# Tuning an antibody against glucosamine 6-phosphate N-acetyltransferase

Target, from Rhodosorus marinus: MEAFKVRYMESEDYDRGLFEVLQQLTTSPKVERQVFEKLLEEVKSDGYYHWMVVEVDGLVVGCGSLVVERKLIHSCGLVGHVEDVVVDESVRGKGAGKALIKKLSEKAKEVGCYKAILDCQDDRVPFYEKCDYNRRGAQMALYF

Starting antibody Fv: VH: EVQLQESGPSLVKPSQTLSLTCSVTGDAERVVGISWIRKFPGNKLEYMGYIYLGRPIGYHPSLKSRISITRDTSKNQYYLQLNSVTTEDTATYYCASGIGDVWGAGTTVTVSS VL: DIVLTQSPATLSVTPGDSVSLSCRASQSVSTSLHWYQQKSHESPRLLIKYASKSMSGIPSRFSGSGSGTDFTLSINSVETEDFGMYFCQQFSIELSTFGGGTKLEIK

The two are predicted to dock like this:
Amino acid sequence: MEAFKVRYMESEDYDRGLFEVLQQLTTSPKVERQVFEKLLEEVKSDGYYHWMVVEVDGLVVGCGSLVVERKLIHSCGLVGHVEDVVVDESVRGKGAGKALIKKLSEKAKEVGCYKAILDCQDDRVPFYEKCDYNRRGAQMALYF
Amino acid sequence: EVQLQESGPSLVKPSQTLSLTCSVTGDAERVVGISWIRKFPGNKLEYMGYIYLGRPIGYHPSLKSRISITRDTSKNQYYLQLNSVTTEDTATYYCASGIGDVWGAGTTVTVSS
Amino acid sequence: DIVLTQSPATLSVTPGDSVSLSCRASQSVSTSLHWYQQKSHESPRLLIKYASKSMSGIPSRFSGSGSGTDFTLSINSVETEDFGMYFCQQFSIELSTFGGGTKLEIK
Repeated sequence: MEAFKVRYMESEDYDRGLFEVLQQLTTSPKVERQVFEKLLEEVKSDGYYHWMVVEVDGLVVGCGSLVVERKLIHSCGLVGHVEDVVVDESVRGKGAGKALIKKLSEKAKEVGCYKAILDCQDDRVPFYEKCDYNRRGAQMALYF
Repeated sequence: EVQLQESGPSLVKPSQTLSLTCSVTGDAERVVGISWIRKFPGNKLEYMGYIYLGRPIGYHPSLKSRISITRDTSKNQYYLQLNSVTTEDTATYYCASGIGDVWGAGTTVTVSS
Repeated sequence: DIVLTQSPATLSVTPGDSVSLSCRASQSVSTSLHWYQQKSHESPRLLIKYASKSMSGIPSRFSGSGSGTDFTLSINSVETEDFGMYFCQQFSIELSTFGGGTKLEIK
């Protein structure tokens, strides 16, 4: 029986700990409510981003994003990019992260992506392998 | 299913520290946050503070200098400590989980000489 | 600080009357406003979550409405078990507040 509910992000998540969880991923100062709500509405209307949260006890304990990329290759195919995945330390190892990745991956398939991809540090590879992802090479980054 | 129960002294002398325990039973692993709330004589509720994912947050501004909310995950217990109490701290004290989906039965604390 | 002002402070009614209880916030809380009932010698009971979402097991005569700063709890055809205190709560993990309450009493 799942203790975790994975669902689309809602404007009320502003009050349910969304930014407190995001701060575990990187520096994420809490924006003004109106700024968050406007951005969330734009994301919902453009269809490229699928922002999801993990909810327990009415509160946000994790979140993640799926970005859908259009390509010319593979007969103008779609690729899903899983980004910005964070689950609070207190609920790690209890299936919350796997449930989140499963939901994002299922959404990628549902919208017609021929694959879903992500990047992770080496110590996270076993986790994503349990989510049916396979190691496929190295990430390269150029910071400005 | 989650149950909450407050425990602690029913009488505390002024200037002492009030210490209360909220014990969580049932499906305690589903509890990610606990609020402490008190009800004064006269039926006024005051939100005292919140501990969220092990981090105390949301302390009432008038209490910040003398309140501490902590937890012991191994015992499924949450603690309220209120320093330097006065007779104005006489109230019924509750713990609640989530937004307020589950409440303890409450424990009445009298601060008196 | 978000201040919640409940009115009226006391509402005296006869069973069968329909009533509305007001909660006004000092600044917008969007829909993060919740309603509780508290009867004598009982813990508060969450009735309405997020302005208008009834909790499981709450009689259908209770309903909530509003967004932003103005919120209403409605009780259609008050029953004798409904008498007691009613509180609104603004909840955010950074700060939460209760209104001063409305006492619903028999006339």

The site spans helical target residues such as E12, D15, R16 and E20, strand residues V56 and L59 through V61, and loop residues including G17, D57 and D88. Numbering is sequential within each chain, and residues marked VH or VL are the antibody's. Every structure and binding outcome here is computed, with no experiment behind it.

## VH CDR1 and VL CDR3

Problem: True or false: with G to Y at position 33 of VH, binding is predicted to be weaker than for the starting design, our first running best.

Solution: True, much weaker. VH G33 only grazes target D57, and with tyrosine no reliable complex emerges. The ring may need more room than is available.

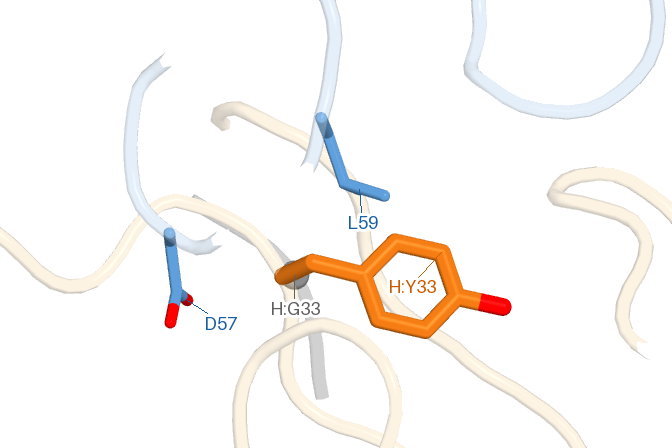
VH G to Y at position 33 near target D57 and L59, with the old side chain gray, the new orange and the target blue. Here and below, any dashes link polar atoms that lie close in one sampled model; the text goes by what most predictions agree on, which may be fewer bonds.

Problem: Are F to V at position 91 and E to P at position 94, both in VL, a gain or a loss?

Solution: Seemingly a large loss, as modelled. VL F91 rests on target L59, while VL E94 forms a salt bridge with target K30. The variant docks too uncertainly to apportion blame.

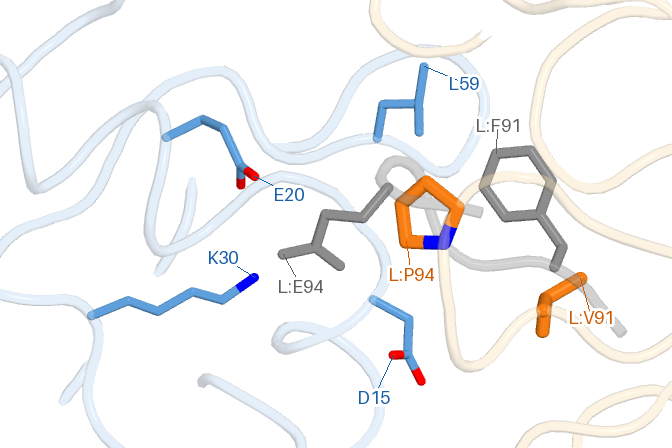
VL F to V at position 91 and E to P at position 94, with target D15, E20, K30 and L59.

Problem: Would F to I at position 91 of VL leave binding unaffected?

Solution: No, predicted binding drops sharply, again without a dependable pose. Like valine, isoleucine is hydrophobic but probably cannot replace the broad ring beside target L59.

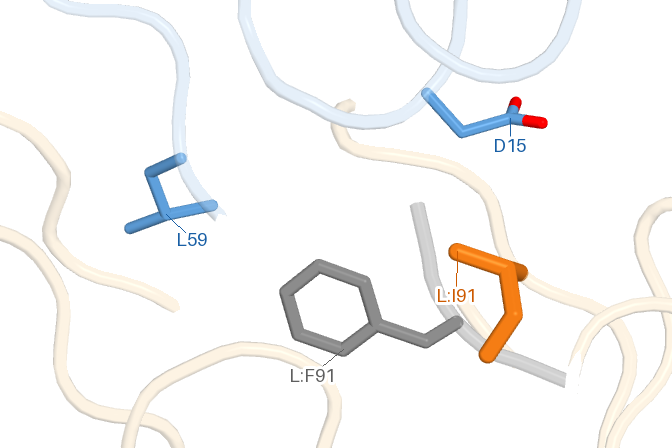
VL F to I at position 91, with target D15 and L59.

## The acidic residues and the central strands

Problem: Can S to K at position 97 of VH, with E to S at position 94 of VL, out-bind the running best?

Solution: Yes, in the prediction, and both edits carry forward. Where serine hardly reaches target D57, VH K97 makes a salt bridge. VL S94 gives up the bridge to target K30 but removes a negative charge near target E20. Either edit could be responsible.

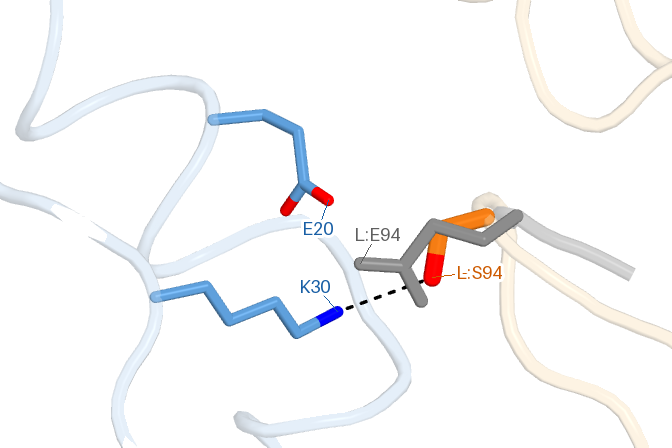
VL E to S at position 94, with target E20 and K30.

Problem: True or false: V to Y at position 32 with L to V at position 53, both in VH, binds less tightly than the running best.

Solution: True, far less tightly by prediction. VH Y32 trades target L59 for F4 and V91, and its backbone hydrogen-bonds to target D57. VH V53 leaves target V61 and D88 for S90. The original hydrophobic fit may matter more than these new contacts.

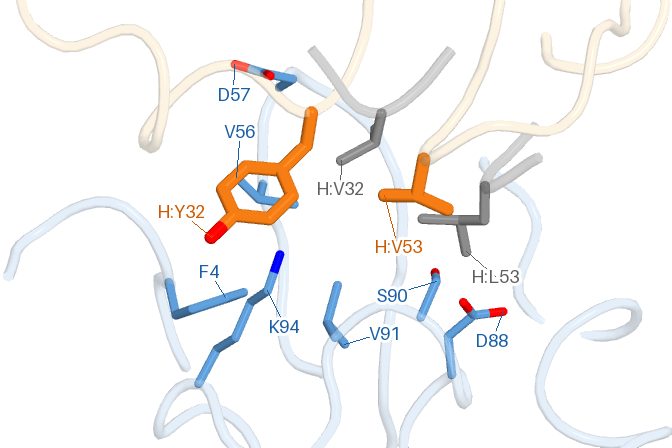
VH V to Y at position 32 and L to V at position 53, with target F4, V56, D57, S90 and neighbors.

Problem: Would you call G to H at position 100 of VH a gain or a loss?

Solution: Seemingly a large predicted gain, and it joins the running best. Neither residue touches the target consistently, so direct contacts cannot explain it. Elsewhere, VH V32 gains a backbone hydrogen bond to target D57 and regains target V61, while VH Y52 recovers a hydrogen bond to target G17. Histidine may reshape or steady its loop.

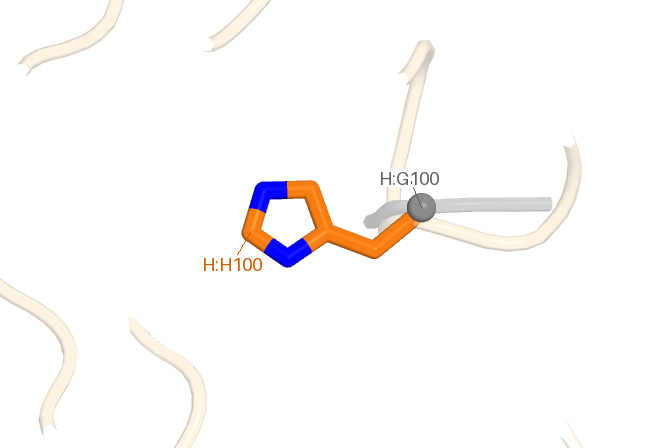
VH G to H at position 100, with no target residue close enough to draw.

## VH CDR2 and its neighboring loops

Problem: Is binding unaffected by G to Y at position 33 with Y to T at position 52, both in VH?

Solution: No, it is expected to drop. VH Y33 now meets target L59 and hydrogen-bonds to the target's V60 backbone. But VH T52 loses tyrosine's hydrogen bonds to the target's G17 and V60 backbone, and its packing against G17, E20 and L59. The relocated ring appears an incomplete substitute.

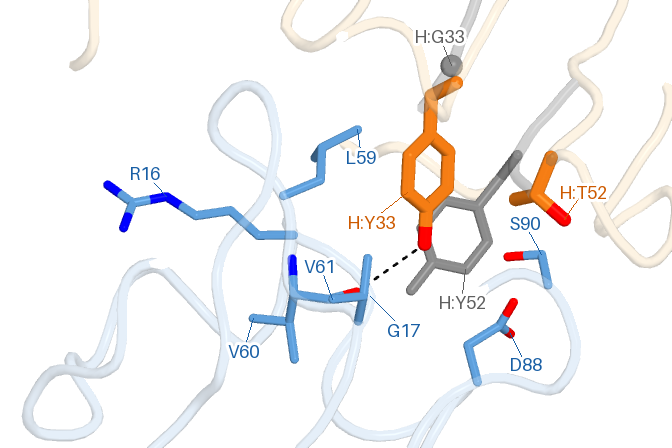
VH G to Y at position 33 and Y to T at position 52, with target G17, L59, V60 and neighbors.

Problem: Can L to N at position 53 with I to K at position 99, both in VH, out-bind the running best?

Solution: No, it is predicted to fall far short. VH N53 hydrogen-bonds to target D88 and S90 but abandons V61. VH K99 loses isoleucine's fit against target G58 and forms no salt bridge with D57. Lost nonpolar packing at either position could be the cost.

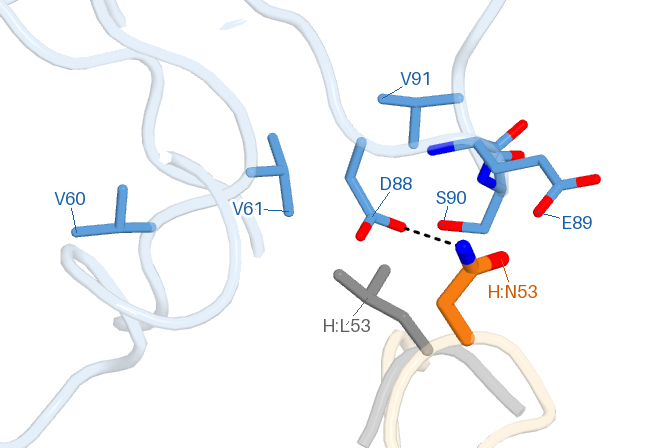
VH L to N at position 53, with target V61, D88, S90 and neighbors.

Problem: True or false: L to K at position 53 of VH, alone, weakens binding.

Solution: True, the modelled loss is large. Lysine lies against target S90, forming no salt bridge with D88 and losing V61. VH Y52 also lets go of target G17. Leucine's shape seems more useful here than a complementary charge.

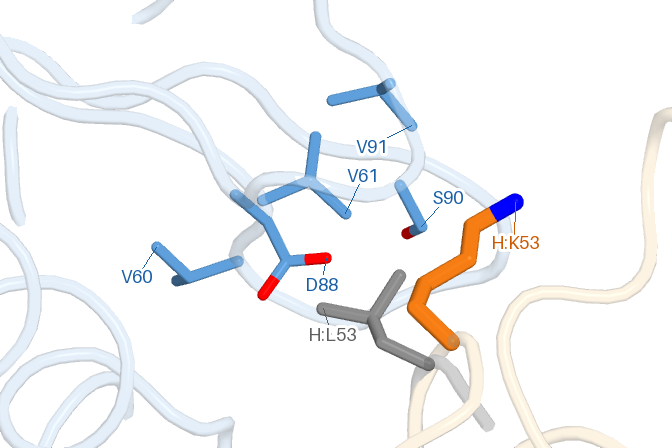
VH L to K at position 53, with target V61, D88, S90 and neighbors.

Problem: Are L to I at position 53 and G to T at position 98, both in VH, a gain or a loss?

Solution: Seemingly a loss, as computed. VH I53 keeps target V61 and D88 and adds S90. VH T98 hydrogen-bonds to target D57 and presses against L59, both of which glycine only skims. Yet VH V32 loses target D57 and V61, perhaps displaced by either edit.

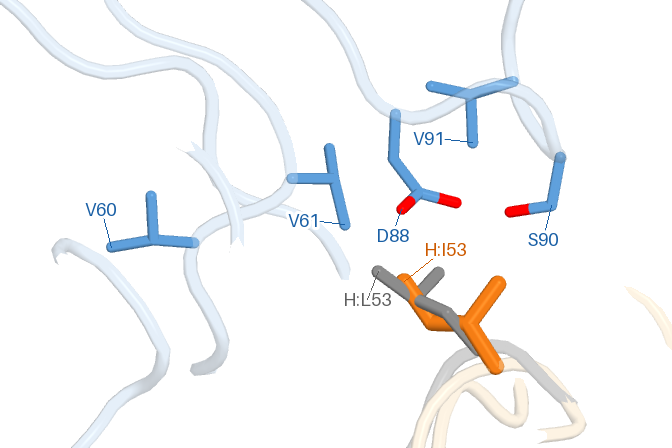
VH L to I at position 53, with target V61, D88, S90 and neighbors.

## Around target D57, D15 and L59

Problem: Would G to R at position 98 of VH leave binding unaffected?

Solution: No, predicted binding drops steeply. Arginine makes a salt bridge with target D57 and lies along G58 and L59, but VH V32 again loses target D57 and V61. With the threonine result, this suggests that a side chain here disturbs the surrounding fit.

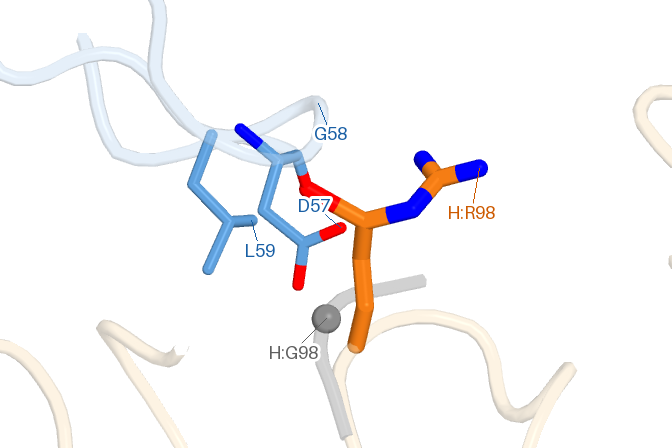
VH G to R at position 98, with target D57, G58 and L59.

Problem: Can S to G at position 32 of VL out-bind the running best?

Solution: No, it falls far short in the model. Serine sits against target D15 and hydrogen-bonds to it, while glycine makes no lasting contact. A small hydroxyl-bearing side chain appears well suited to this carboxylate.

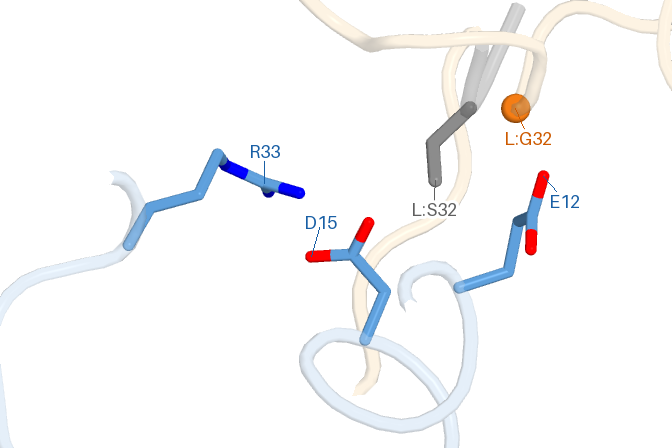
VL S to G at position 32, with target E12, D15 and R33.

Problem: True or false: I to F at position 99 of VH loosens binding.

Solution: True, by prediction. Isoleucine nestles against target G58, whereas phenylalanine merely brushes D57. As with lysine, the longer side chain seems to fit this turn poorly.

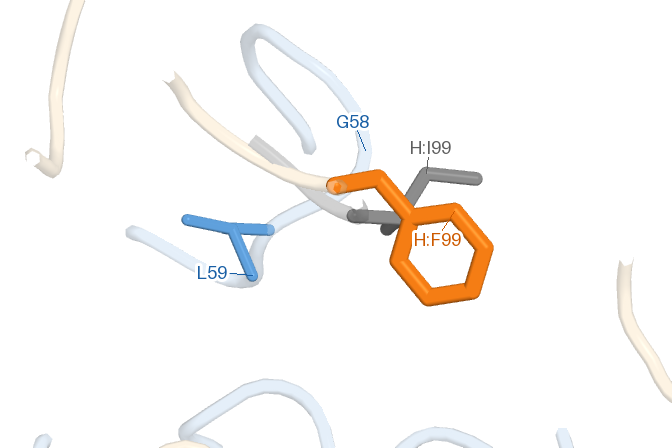
VH I to F at position 99, with target G58 and L59.

Problem: In your view, is G to M at position 33 of VH a gain or a loss?

Solution: Seemingly a predicted loss. Methionine settles against target L59, which glycine scarcely reaches, but neighboring VH V32 loses target D57 and V61. As with tyrosine, added bulk may crowd the interface.

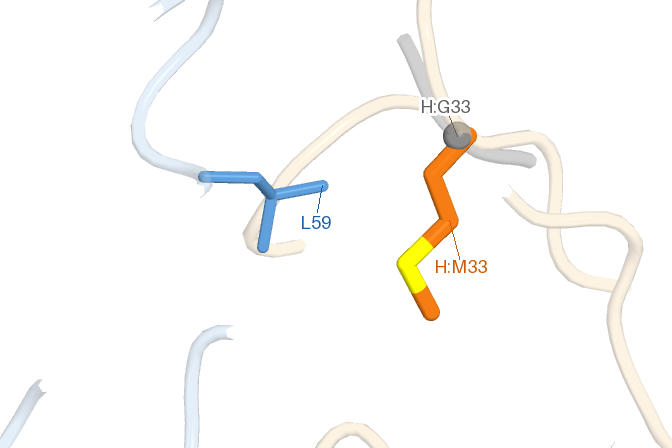
VH G to M at position 33, with target L59.

Problem: Is binding unaffected by Y to G at position 50 of VH?

Solution: No, it is predicted to rise, and the edit is kept. Tyrosine's contact with target L59 disappears, but VH I57 now meets target E20, VH K97 packs against target D57, and VL F91 reaches target D15. Removing the ring may let the antibody settle differently. VH V32 loses its backbone bond to target D57 here too, so that bond alone cannot explain earlier outcomes.

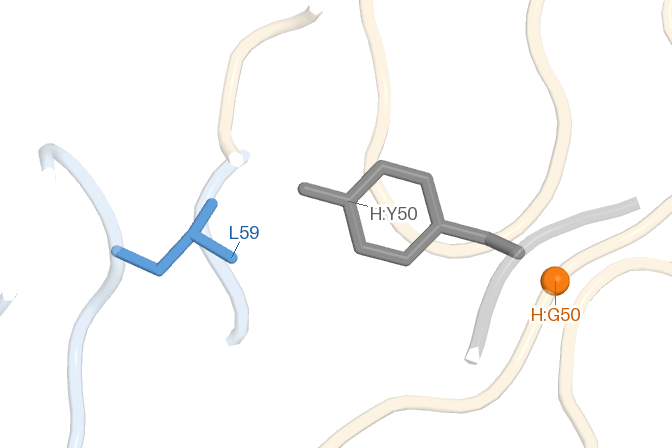
VH Y to G at position 50, with target L59.

## What this target wants

The overall best carries VH G50, K97 and H100 with VL S94. Its modelled interface is confident, and it is predicted to bind far better than the starting design.

Final sequence: VH: EVQLQESGPSLVKPSQTLSLTCSVTGDAERVVGISWIRKFPGNKLEYMGGIYLGRPIGYHPSLKSRISITRDTSKNQYYLQLNSVTTEDTATYYCAKGIHDVWGAGTTVTVSS VL: DIVLTQSPATLSVTPGDSVSLSCRASQSVSTSLHWYQQKSHESPRLLIKYASKSMSGIPSRFSGSGSGTDFTLSINSVETEDFGMYFCQQFSISLSTFGGGTKLEIK

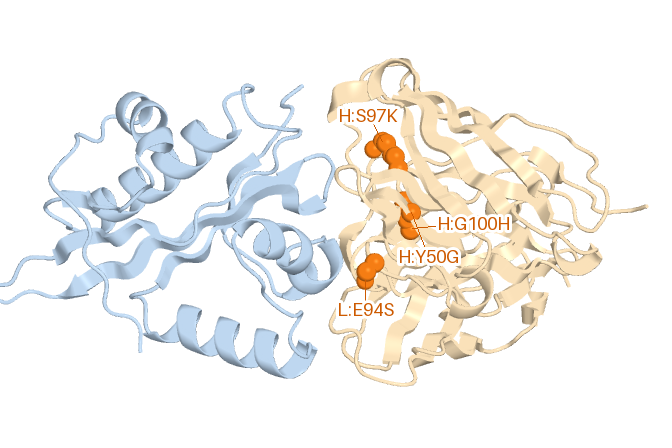
The final complex, with the target pale blue, the binder pale orange and changed side chains as orange spheres.

The predictions favor nonpolar packing around target V56 to V61, supplied by VH V32, L53 and I99, with VH Y52 adding hydrogen bonds to the target's backbone. Around that patch, they favor positive or hydrogen-bonding partners for the target's acids: VH K97 for D57, VL S32 for D15 and, though never varied, VH R55 for D88. They also favor aromatic VL F91 and, apparently indirectly, VH H100. Neutral VL S94 is supported only alongside VH K97.

Glycine is preferred at VH 33, 50 and 98. Avoid bulk there, longer side chains at VH 99, and trading VH L53 for a polar residue. In these models, an extra hydrogen bond or salt bridge seldom pays when the surrounding packing suffers.